A phenylalanine on a loop of elongation factor 1-beta, from Candidatus Micrarchaeota, is the landmark of this site, and the starting nanobody gathers side chains from its framework and all three CDRs around that ring.

Target: MSDEYNVAAQVKIYVDDPASLPSVKAGIEKVTKVQKFWEEDLGFGIKVLKANLLLKDSEGGMDKIEQNIREVKGVSEFEVESVTRLV

Starting nanobody: QVQLQESGGGLVQAGGSLRLSCAASGNVSLITIEGWYRQAPGKERELVASINRDGDIDYADSVKGRFTISRDNAKNTVYLQMNSLKPEDTAVYYCAALAYYPLGGHRGSGKPYVYWGQGTQVTVSS

Computed backbone of the complex, before any changes:
């Protein structure tokens, strides 16, 4: 039985304090498979953390991962920007 | 949502002046900073001037003494007075606004969004 990552999601992660970004990234990596992090410059010196996540349908999907990410210390909000099936 | 509409761009000779306007509508009470960016062909978008809710102003070094930002709160409009224009000021000028939306309950400053106008062309001929 294949246990493959078969869903990709692009997400936006809002943080309480930009100085805590390294620990927030580490906390998110503990609860989900992260393909890539990057920061988007919104303007006026404001940046938002973005990520490509890899998920398995068999493990509760996007709802479970969103719950886990919202519980990471320093995360104030979480938004899903897109979801793509890989196969 | 915040909508921004620029006006006042155009063609002007070097040494001349233009006044740009940026009218804001929608959730304007959430705006904390407003300003102007510009982007010349082949260059990155750069901040030209900004004004925050308290009236604190910042200018790019390249425009200090020539450009003046101001705000009319009754009209929800921000202006950029551009004097002593030079050919290197040629660019598309964008109005921008930073707003914070509450997250419900106590969540620091809220969720930041930056809104952009569609841009207005300023061309300074030599």
């Amino acid at each position: 039985m294949s246990d493959e990552y078969n869903v990709a999601a692009q997400v936006k992660i809002y943080v309480d304090d930009p100085a805590s970004l390294p620990s927030v990234k580490a906390g998110i990596e503990k609860v989900t498979k992260v393909q890539k992090f990057w920061e988007e410059d919104l303007g006026f010196g404001i940046k938002v953390l973005k990520a490509n996540l890899l998920l398995k349908d068999s493990e509760g999907g996007m709802d479970k991962i969103e719950q886990n990410i919202r519980e990471v210390k320093g995360v104030s909000e979480f938004e899903v920007e897109s979801v793509t099936r890989l196969v | 949502q915040v909508q921004l509409q620029e006006s006042g761009g155009g063609l002007v000779q070097a040494g001349g002046s233009l006044r740009l306007s940026c009218a804001a509508s929608g959730n304007v009470s959430l705006i904390t900073i407003e300003g102007w960016y510009r982007q010349a062909p082949g260059k990155e978008r750069e901040l030209v001037a900004s004004i925050n809710r308290d009236g604190d102003i910042d200018y790019a070094d390249s425009v200090k003494g020539r450009f003046t930002i101001s705000r009319d709160n009754a009209k929800n409009t921000v202006y950029l007075q551009m004097n002593s224009l030079k050919p290197e000021d040629t660019a598309v000028y964008y109005c921008a606004a930073l707003a914070y939306y509450p997250l419900g309950g106590h969540r620091g400053s809220g969720k930041p969004y930056v809104y952009w106008g569609q841009g207005t062309q300023v061309t300074v001929s030599s």

Every structure here, and every verdict on binding, comes from computation rather than measurement. Numbering is sequential along each chain, with no antibody scheme. All mutations are in the nanobody, and each step is compared with its parent, the best design so far.

The ring is target Phe44. The nanobody surrounds it with Ile33, Tyr37, Leu47, Ser50, Ala96, Leu98 and Val114, and Tyr37 also hydrogen bonds to its backbone. CDR3 continues over target Ile46 and Tyr14 to a polar stretch formed by target Ser76, Glu77 and Glu79.

## Step 1: Two arginines

Y100R and H106R together come out far behind in the prediction. In the parent, Tyr100 only grazes target Ile46 and His106 has no lasting contact. The variant cannot be placed reliably, and the small roles of the old side chains do not explain why.

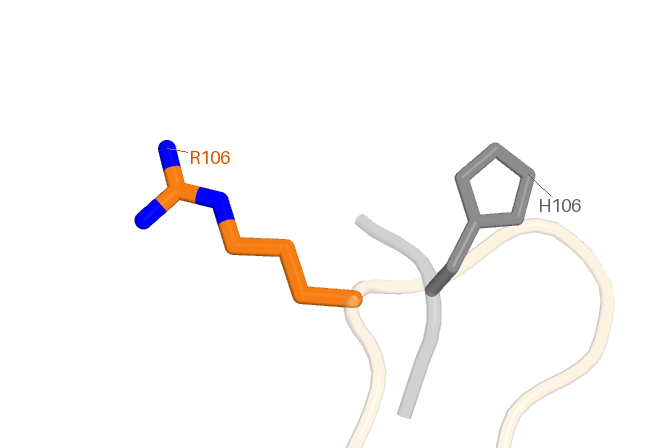
H106R is laid onto the parent's pose, with the old side chain gray and the new one orange; target residues, blue in the close-ups, are too distant to appear here. These views use one predicted model apiece and draw its polar contacts as dashes; only those that persist from model to model count as bonds in the text.

## Step 2: CDR1 and CDR3

I33R, L103V, S109K and Y113I are predicted to improve binding, and all four enter the parent. Arg33 lies against target Phe44 as isoleucine did, a plausible role for a long side chain with a flat, cationic tip. Lys109 begins to brush target Asp16.

Val103 keeps target Glu77 but lets go of Ser76, Ile113 gives up the hydrogen bond to target Glu79, and the nanobody's Lys111 leaves target Glu77. With so much lost, the contacts do not readily explain the gain.

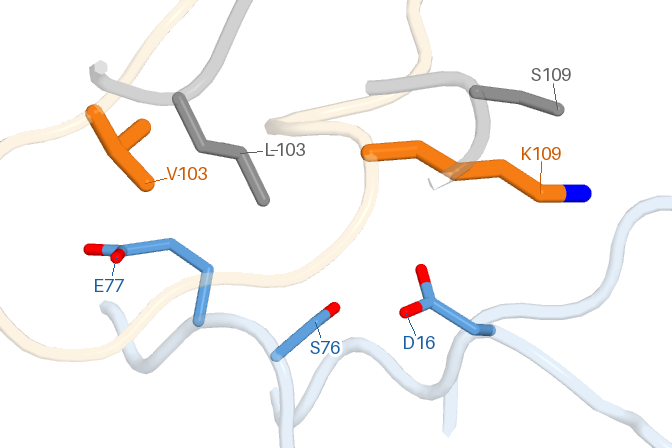
L103V and S109K are shown with target Asp16, Ser76 and Glu77.

## Step 3: The base of CDR3

The predicted effect of A96S with L98K is strongly negative. Ala96 and Leu98 both touch target Phe44 in the parent, and the leucine also covers target Ile46. No dependable pose emerges, probably because a hydroxyl and a charge are costly to bury against these hydrophobic side chains.

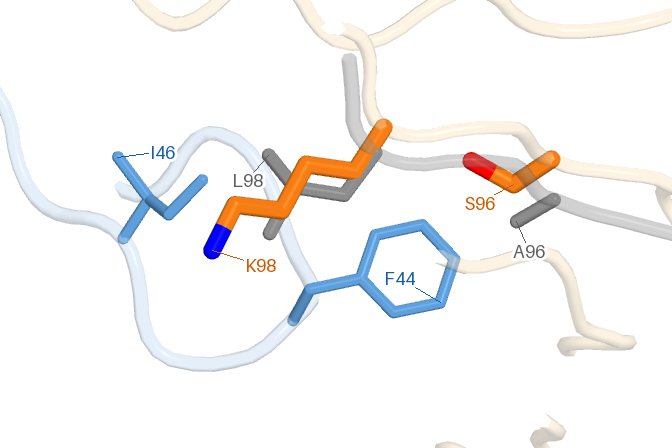
L98K and A96S appear with target Phe44 and Ile46.

## Step 4: Aromatics and charges

G35Y, L98F, R107D and K111N are predicted to impair binding severely, leaving the pose uncertain. The new aromatics may crowd target Phe44, which Gly35 skims and Leu98 rests against. The other mutations remove Arg107 from target Ser76 and take away the lysine that pairs with target Glu79. Either region could be responsible.

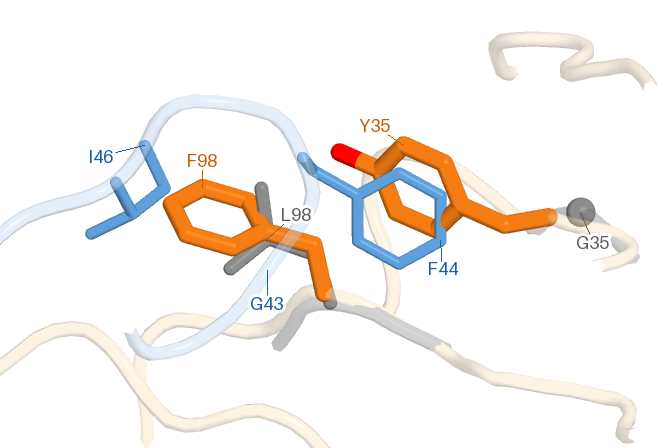
L98F and G35Y are laid onto the parent's pose beside target Gly43, Phe44 and Ile46.

## Step 5: Positions 34, 98 and 110

E34G, L98W and G110E fall far behind the parent in the prediction. Glu34 and Gly110 had only glancing contact with target Phe44 and Ser76, respectively. Tryptophan may not fit the leucine's place against target Phe44 and Ile46, and Glu110 brings negative charge toward an acidic surface. Without a trustworthy pose, both remain guesses.

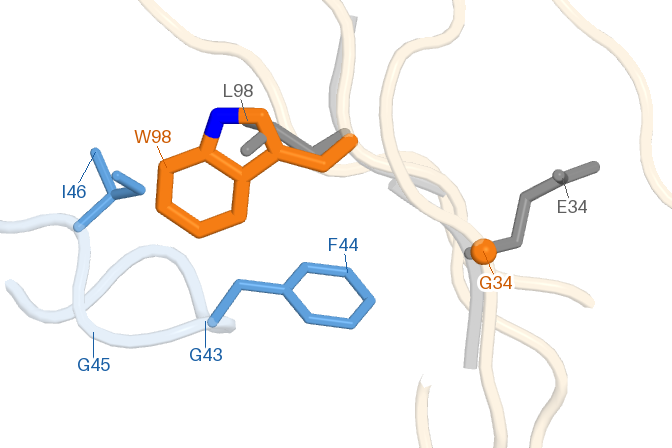
L98W and E34G are overlaid on the parent's pose with target Gly43, Phe44, Gly45 and Ile46.

## Step 6: A serine and two prolines

V103S, G104P and R107P come out ahead in the prediction and are carried forward. Ser103 hydrogen bonds to target Glu77, where valine offered only a nonpolar surface. Neither proline holds onto the target, so the contact of Arg107 with target Ser76 goes.

The nanobody's Lys109, however, now forms a salt bridge with target Asp16, hydrogen bonds to the backbone of target Val75 and leans on target Ser76. The prolines may shape the loop so that this lysine can settle, though their effect cannot be separated from the serine's.

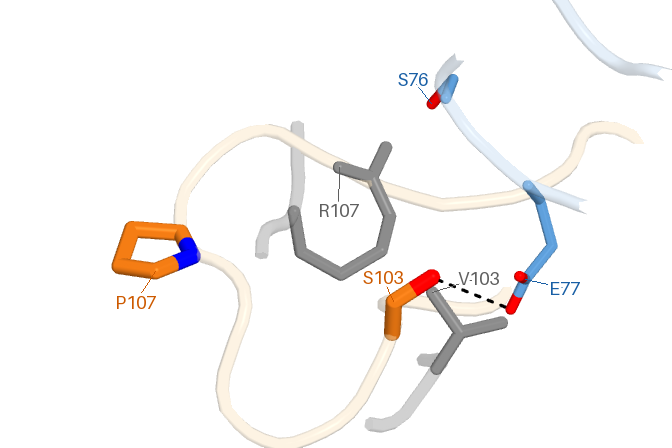
R107P and V103S are shown with target Ser76 and Glu77, the old binder laid onto the new pose.

## Step 7: Two lysines

G35K with S103K is predicted to be highly deleterious, and no convincing complex results. The serine that bonded to target Glu77 is gone, and a long, charged side chain replaces Gly35 right beside target Phe44. I suspect there is little room for it there.

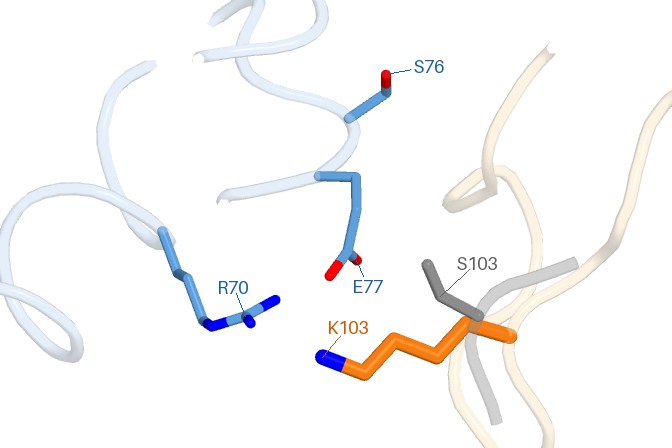
S103K is drawn with target Arg70, Ser76 and Glu77.

## Step 8: Around the hydrophobic patch

For G35I, L98Y, Y100F and P112N, the predicted effect is large and negative. Tyr100 had scarcely met target Ser76, but Pro112 lay on target Tyr14 and Ile46, a surface less suited to asparagine. Ile35 and Tyr98 also add bulk near target Phe44. The variant's placement is unresolved, so these explanations rest on the parent alone.

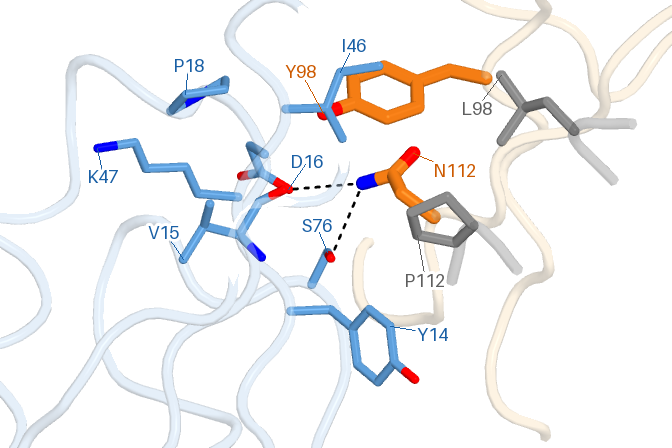
P112N and L98Y appear with target Tyr14, Val15, Asp16, Pro18, Ile46, Lys47 and Ser76.

## Step 9: Positions 103 and 110

S103K and G110Y are predicted to impair binding greatly. Lys103 looks attractive locally, trading the serine's hydrogen bond for a salt bridge to target Glu77 and a bond to the backbone of target Ser76. But Tyr110 loses the backbone hydrogen bond that glycine made to that same target serine, Lys109 releases target Val75, and Lys111 no longer lies along target Glu77 and Glu79. A new salt bridge apparently cannot pay for loosening the rest of the loop.

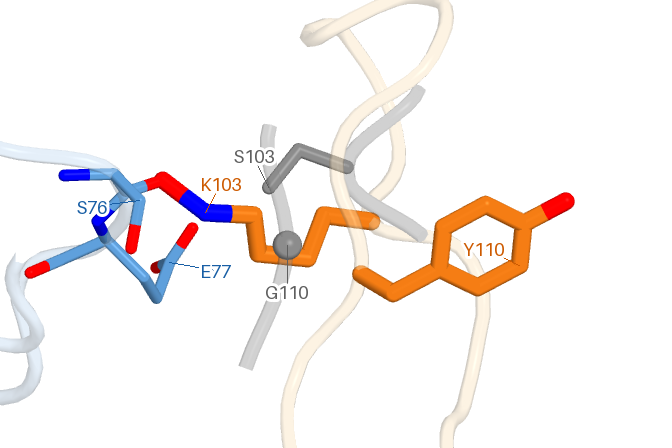
S103K and G110Y are shown with target Ser76 and Glu77.

## Step 10: Four starting residues

R33I, S103L, P104G and K109S, all reversions, come out behind in the prediction. Ile33 still meets target Phe44, while Leu103 touches target Glu77 without hydrogen bonding. Ser109 loses the lysine's hold on target Asp16, Val75 and Ser76, and the neighbouring Gly110 loses its backbone bond. These polar losses are the likeliest cause.

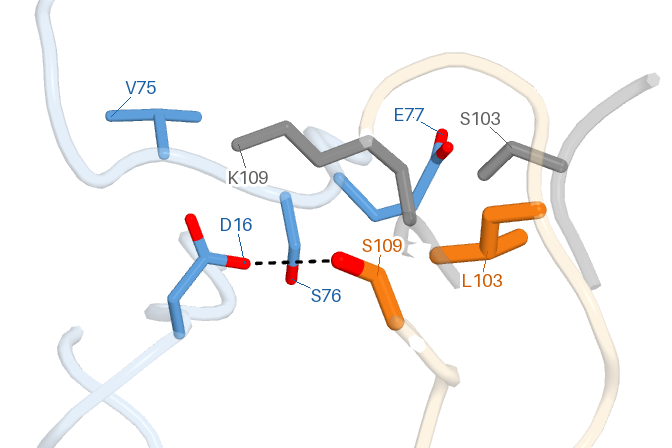
K109S and S103L are drawn with target Asp16, Val75, Ser76 and Glu77.

## Step 11: Along CDR3

The combination of L98I, G108Q, G110V and K111D is predicted to be strongly deleterious. It yields no reliable pose, but the parent suggests reasons. Lys111 lay on target Tyr14 and paired with target Glu79, so aspartate would face a like charge. Valine may also disturb the backbone through which Gly110 bonds to target Ser76.

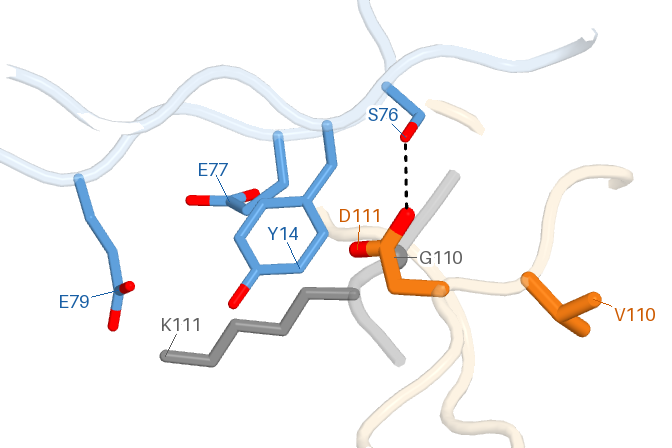
K111D and G110V appear with target Tyr14, Ser76, Glu77 and Glu79.

## Step 12: Positions 97 and 98

A97G with L98F has a negative predicted effect. Position 97 remains at the fringe of target Phe44, and Phe98 touches target Phe44 and Ile46 just as leucine did. The unchanged partners leave the result unexplained, although the flat ring may fit less well or glycine may slacken the base of CDR3.

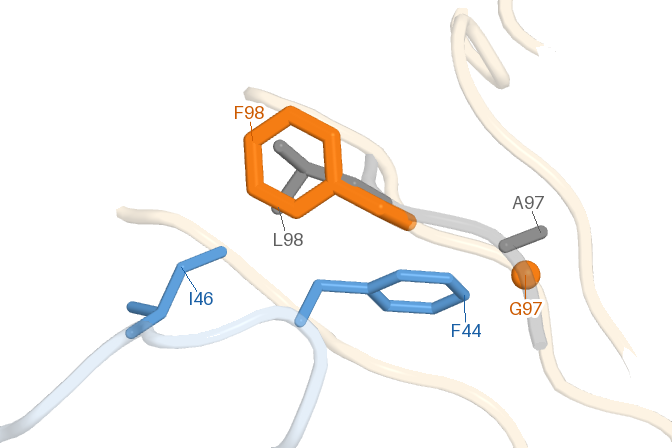
L98F and A97G are shown with target Phe44 and Ile46.

## Step 13: Positions 33, 103 and 110

R33E, S103V and G110Y are predicted to be roughly neutral, and the parent stays. Glu33 still rests on target Phe44, suggesting that this contact needs no particular charge. Val103 exchanges the hydrogen bond to target Glu77 for simple packing. This time Tyr110 keeps the backbone bond to target Ser76, which may partly explain the contrast with step 9.

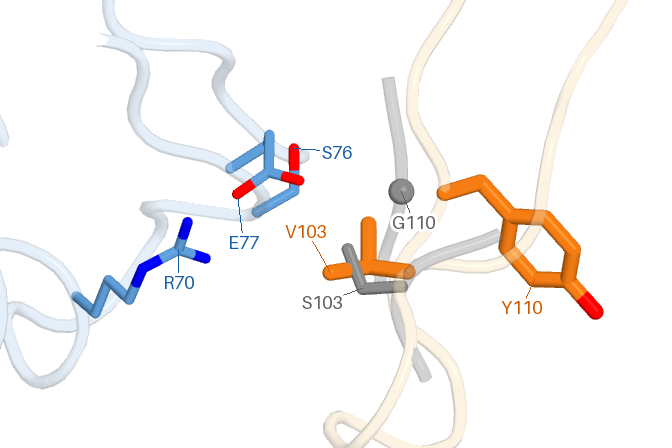
S103V and G110Y are drawn with target Arg70, Ser76 and Glu77.

## Step 14: CDR2 and CDR3

S50G and L98I land far behind in the prediction. Gly50 loses the serine's contact with target Phe44. Ile98 still reaches target Phe44 and Ile46, but the nanobody's Val114 slips off target Gly43. So large a penalty for such modest changes suggests that the pocket around the ring depends on precise shape.

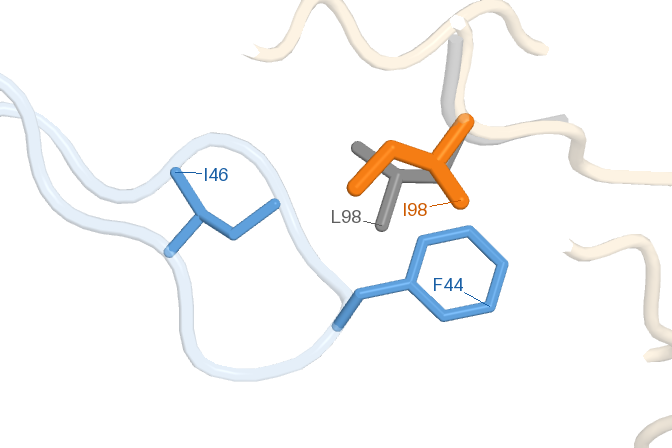
L98I appears with target Phe44 and Ile46.

## Step 15: Positions 30 and 106

L30Y with H106R is predicted to be beneficial, and both join the parent. Position 30 stays clear of the target. Where histidine had no stable partner, Arg106 forms a salt bridge with target Glu77 and hydrogen bonds to the backbones of target Arg70 and Ser76. It also lies against that arginine despite their like charges.

The contacts point to Arg106, though it is not tested alone. The same mutation belonged to the unfavourable pair in step 1, so either Y100R or the earlier loop context may have masked its value.

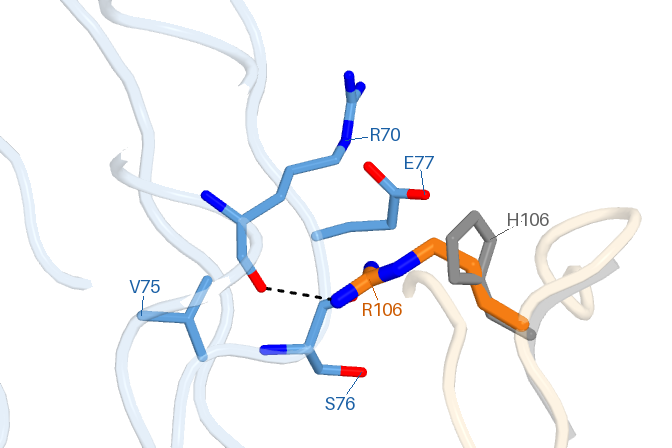
H106R is shown with target Arg70, Val75, Ser76 and Glu77.

## Step 16: An acid and an amide

S103D and P112Q are predicted to impair binding. Asp103 replaces a hydrogen bond to target Glu77 with a nearby negative charge, which probably repels it. Gln112 keeps the proline's contact with target Ile46 but loses target Tyr14.

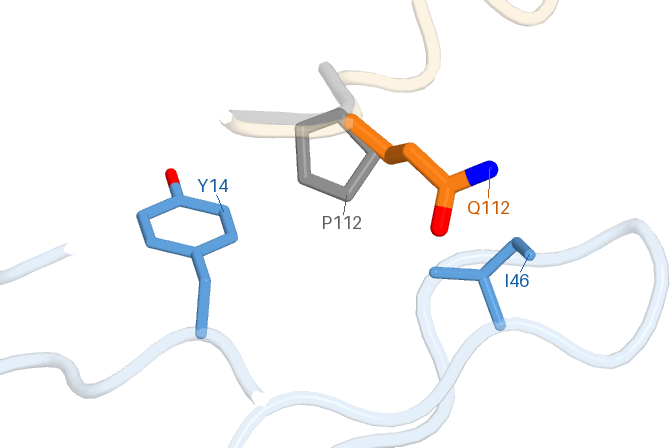
P112Q is drawn with target Tyr14 and Ile46.

## Step 17: A threonine and an arginine

S103T and P112R come out about level with the parent in the prediction and are not kept. Thr103 preserves the hydroxyl and the hydrogen bond to target Glu77. Arg112, like glutamine before it, retains target Ile46 without Tyr14. Since that loss is tolerated here, the aspartate looks the likelier problem in step 16.

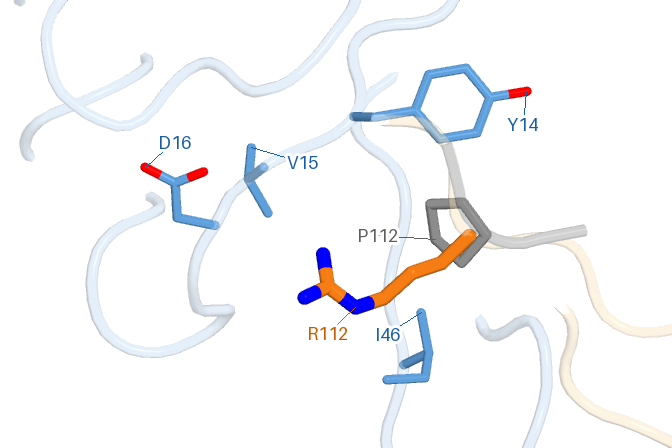
P112R appears with target Tyr14, Val15, Asp16 and Ile46.

## Step 18: Both parts of the site

The predicted effect of R33G, A97L, K109N and G110S is sharply negative. Gly33 gives up most of the arginine's contact with target Phe44, and Leu97, like alanine, hardly reaches the ring. Asn109 bonds to the backbone of target Ser76 but forfeits target Asp16 and Val75. Ser110 and Arg106 both lack the parent's hydrogen bonds to target Ser76, so the hydrophobic and polar regions seem to suffer together.

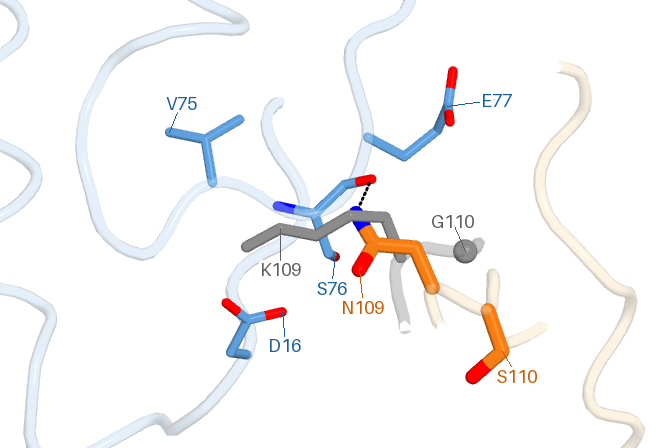
K109N and G110S are shown with target Asp16, Val75, Ser76 and Glu77.

## The resulting design

The best design is the one from step 15, which differs from the start by L30Y, I33R, L103S, G104P, H106R, R107P, S109K and Y113I. It comes out far ahead of the starting nanobody in the prediction, with moderate confidence in the modelled interface.

Final nanobody: QVQLQESGGGLVQAGGSLRLSCAASGNVSYITREGWYRQAPGKERELVASINRDGDIDYADSVKGRFTISRDNAKNTVYLQMNSLKPEDTAVYYCAALAYYPSPGRPGKGKPIVYWGQGTQVTVSS

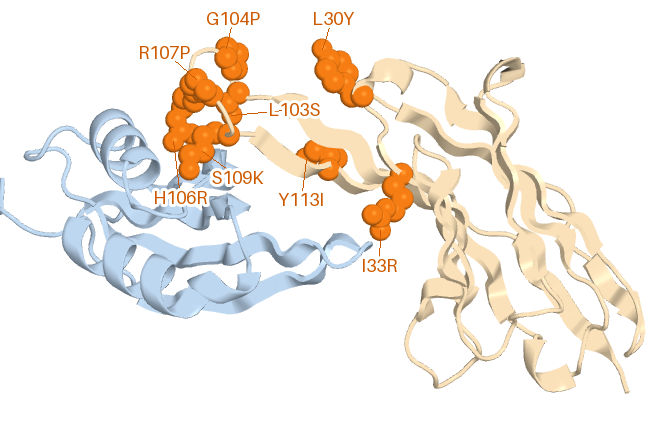
The whole final complex has the target in pale blue and the nanobody in pale orange, with side chains that differ from the start as orange spheres.

## What this target wants

The predictions favor a closely fitted pocket for target Phe44, built from nanobody Tyr37, Ser50, Ala96, Leu98 and Val114, with the tyrosine also bonding to the target backbone. Nanobody position 33 completes it, and isoleucine, arginine and glutamate all reach the ring. Every variant that replaces Leu98 or enlarges Gly35 falls behind, although each carries other mutations too.

On the polar side, they favor positive charges and hydrogen bond donors in CDR3: a small hydroxyl at 103 and arginine at 106 for target Glu77, lysine at 109 for target Asp16, and Lys111 along target Tyr14 and Glu77. The loop should keep the backbone at 110 bonded to target Ser76, perhaps helped by Pro104 and Pro107, while position 112 covers target Ile46 and need not be proline.

The predictions argue against adding bulk or charge at nanobody positions 35 and 98, trimming the pocket's side chains to glycine, setting acids opposite target Glu77 or Glu79, and gaining a salt bridge at the expense of the loop's backbone hydrogen bonds.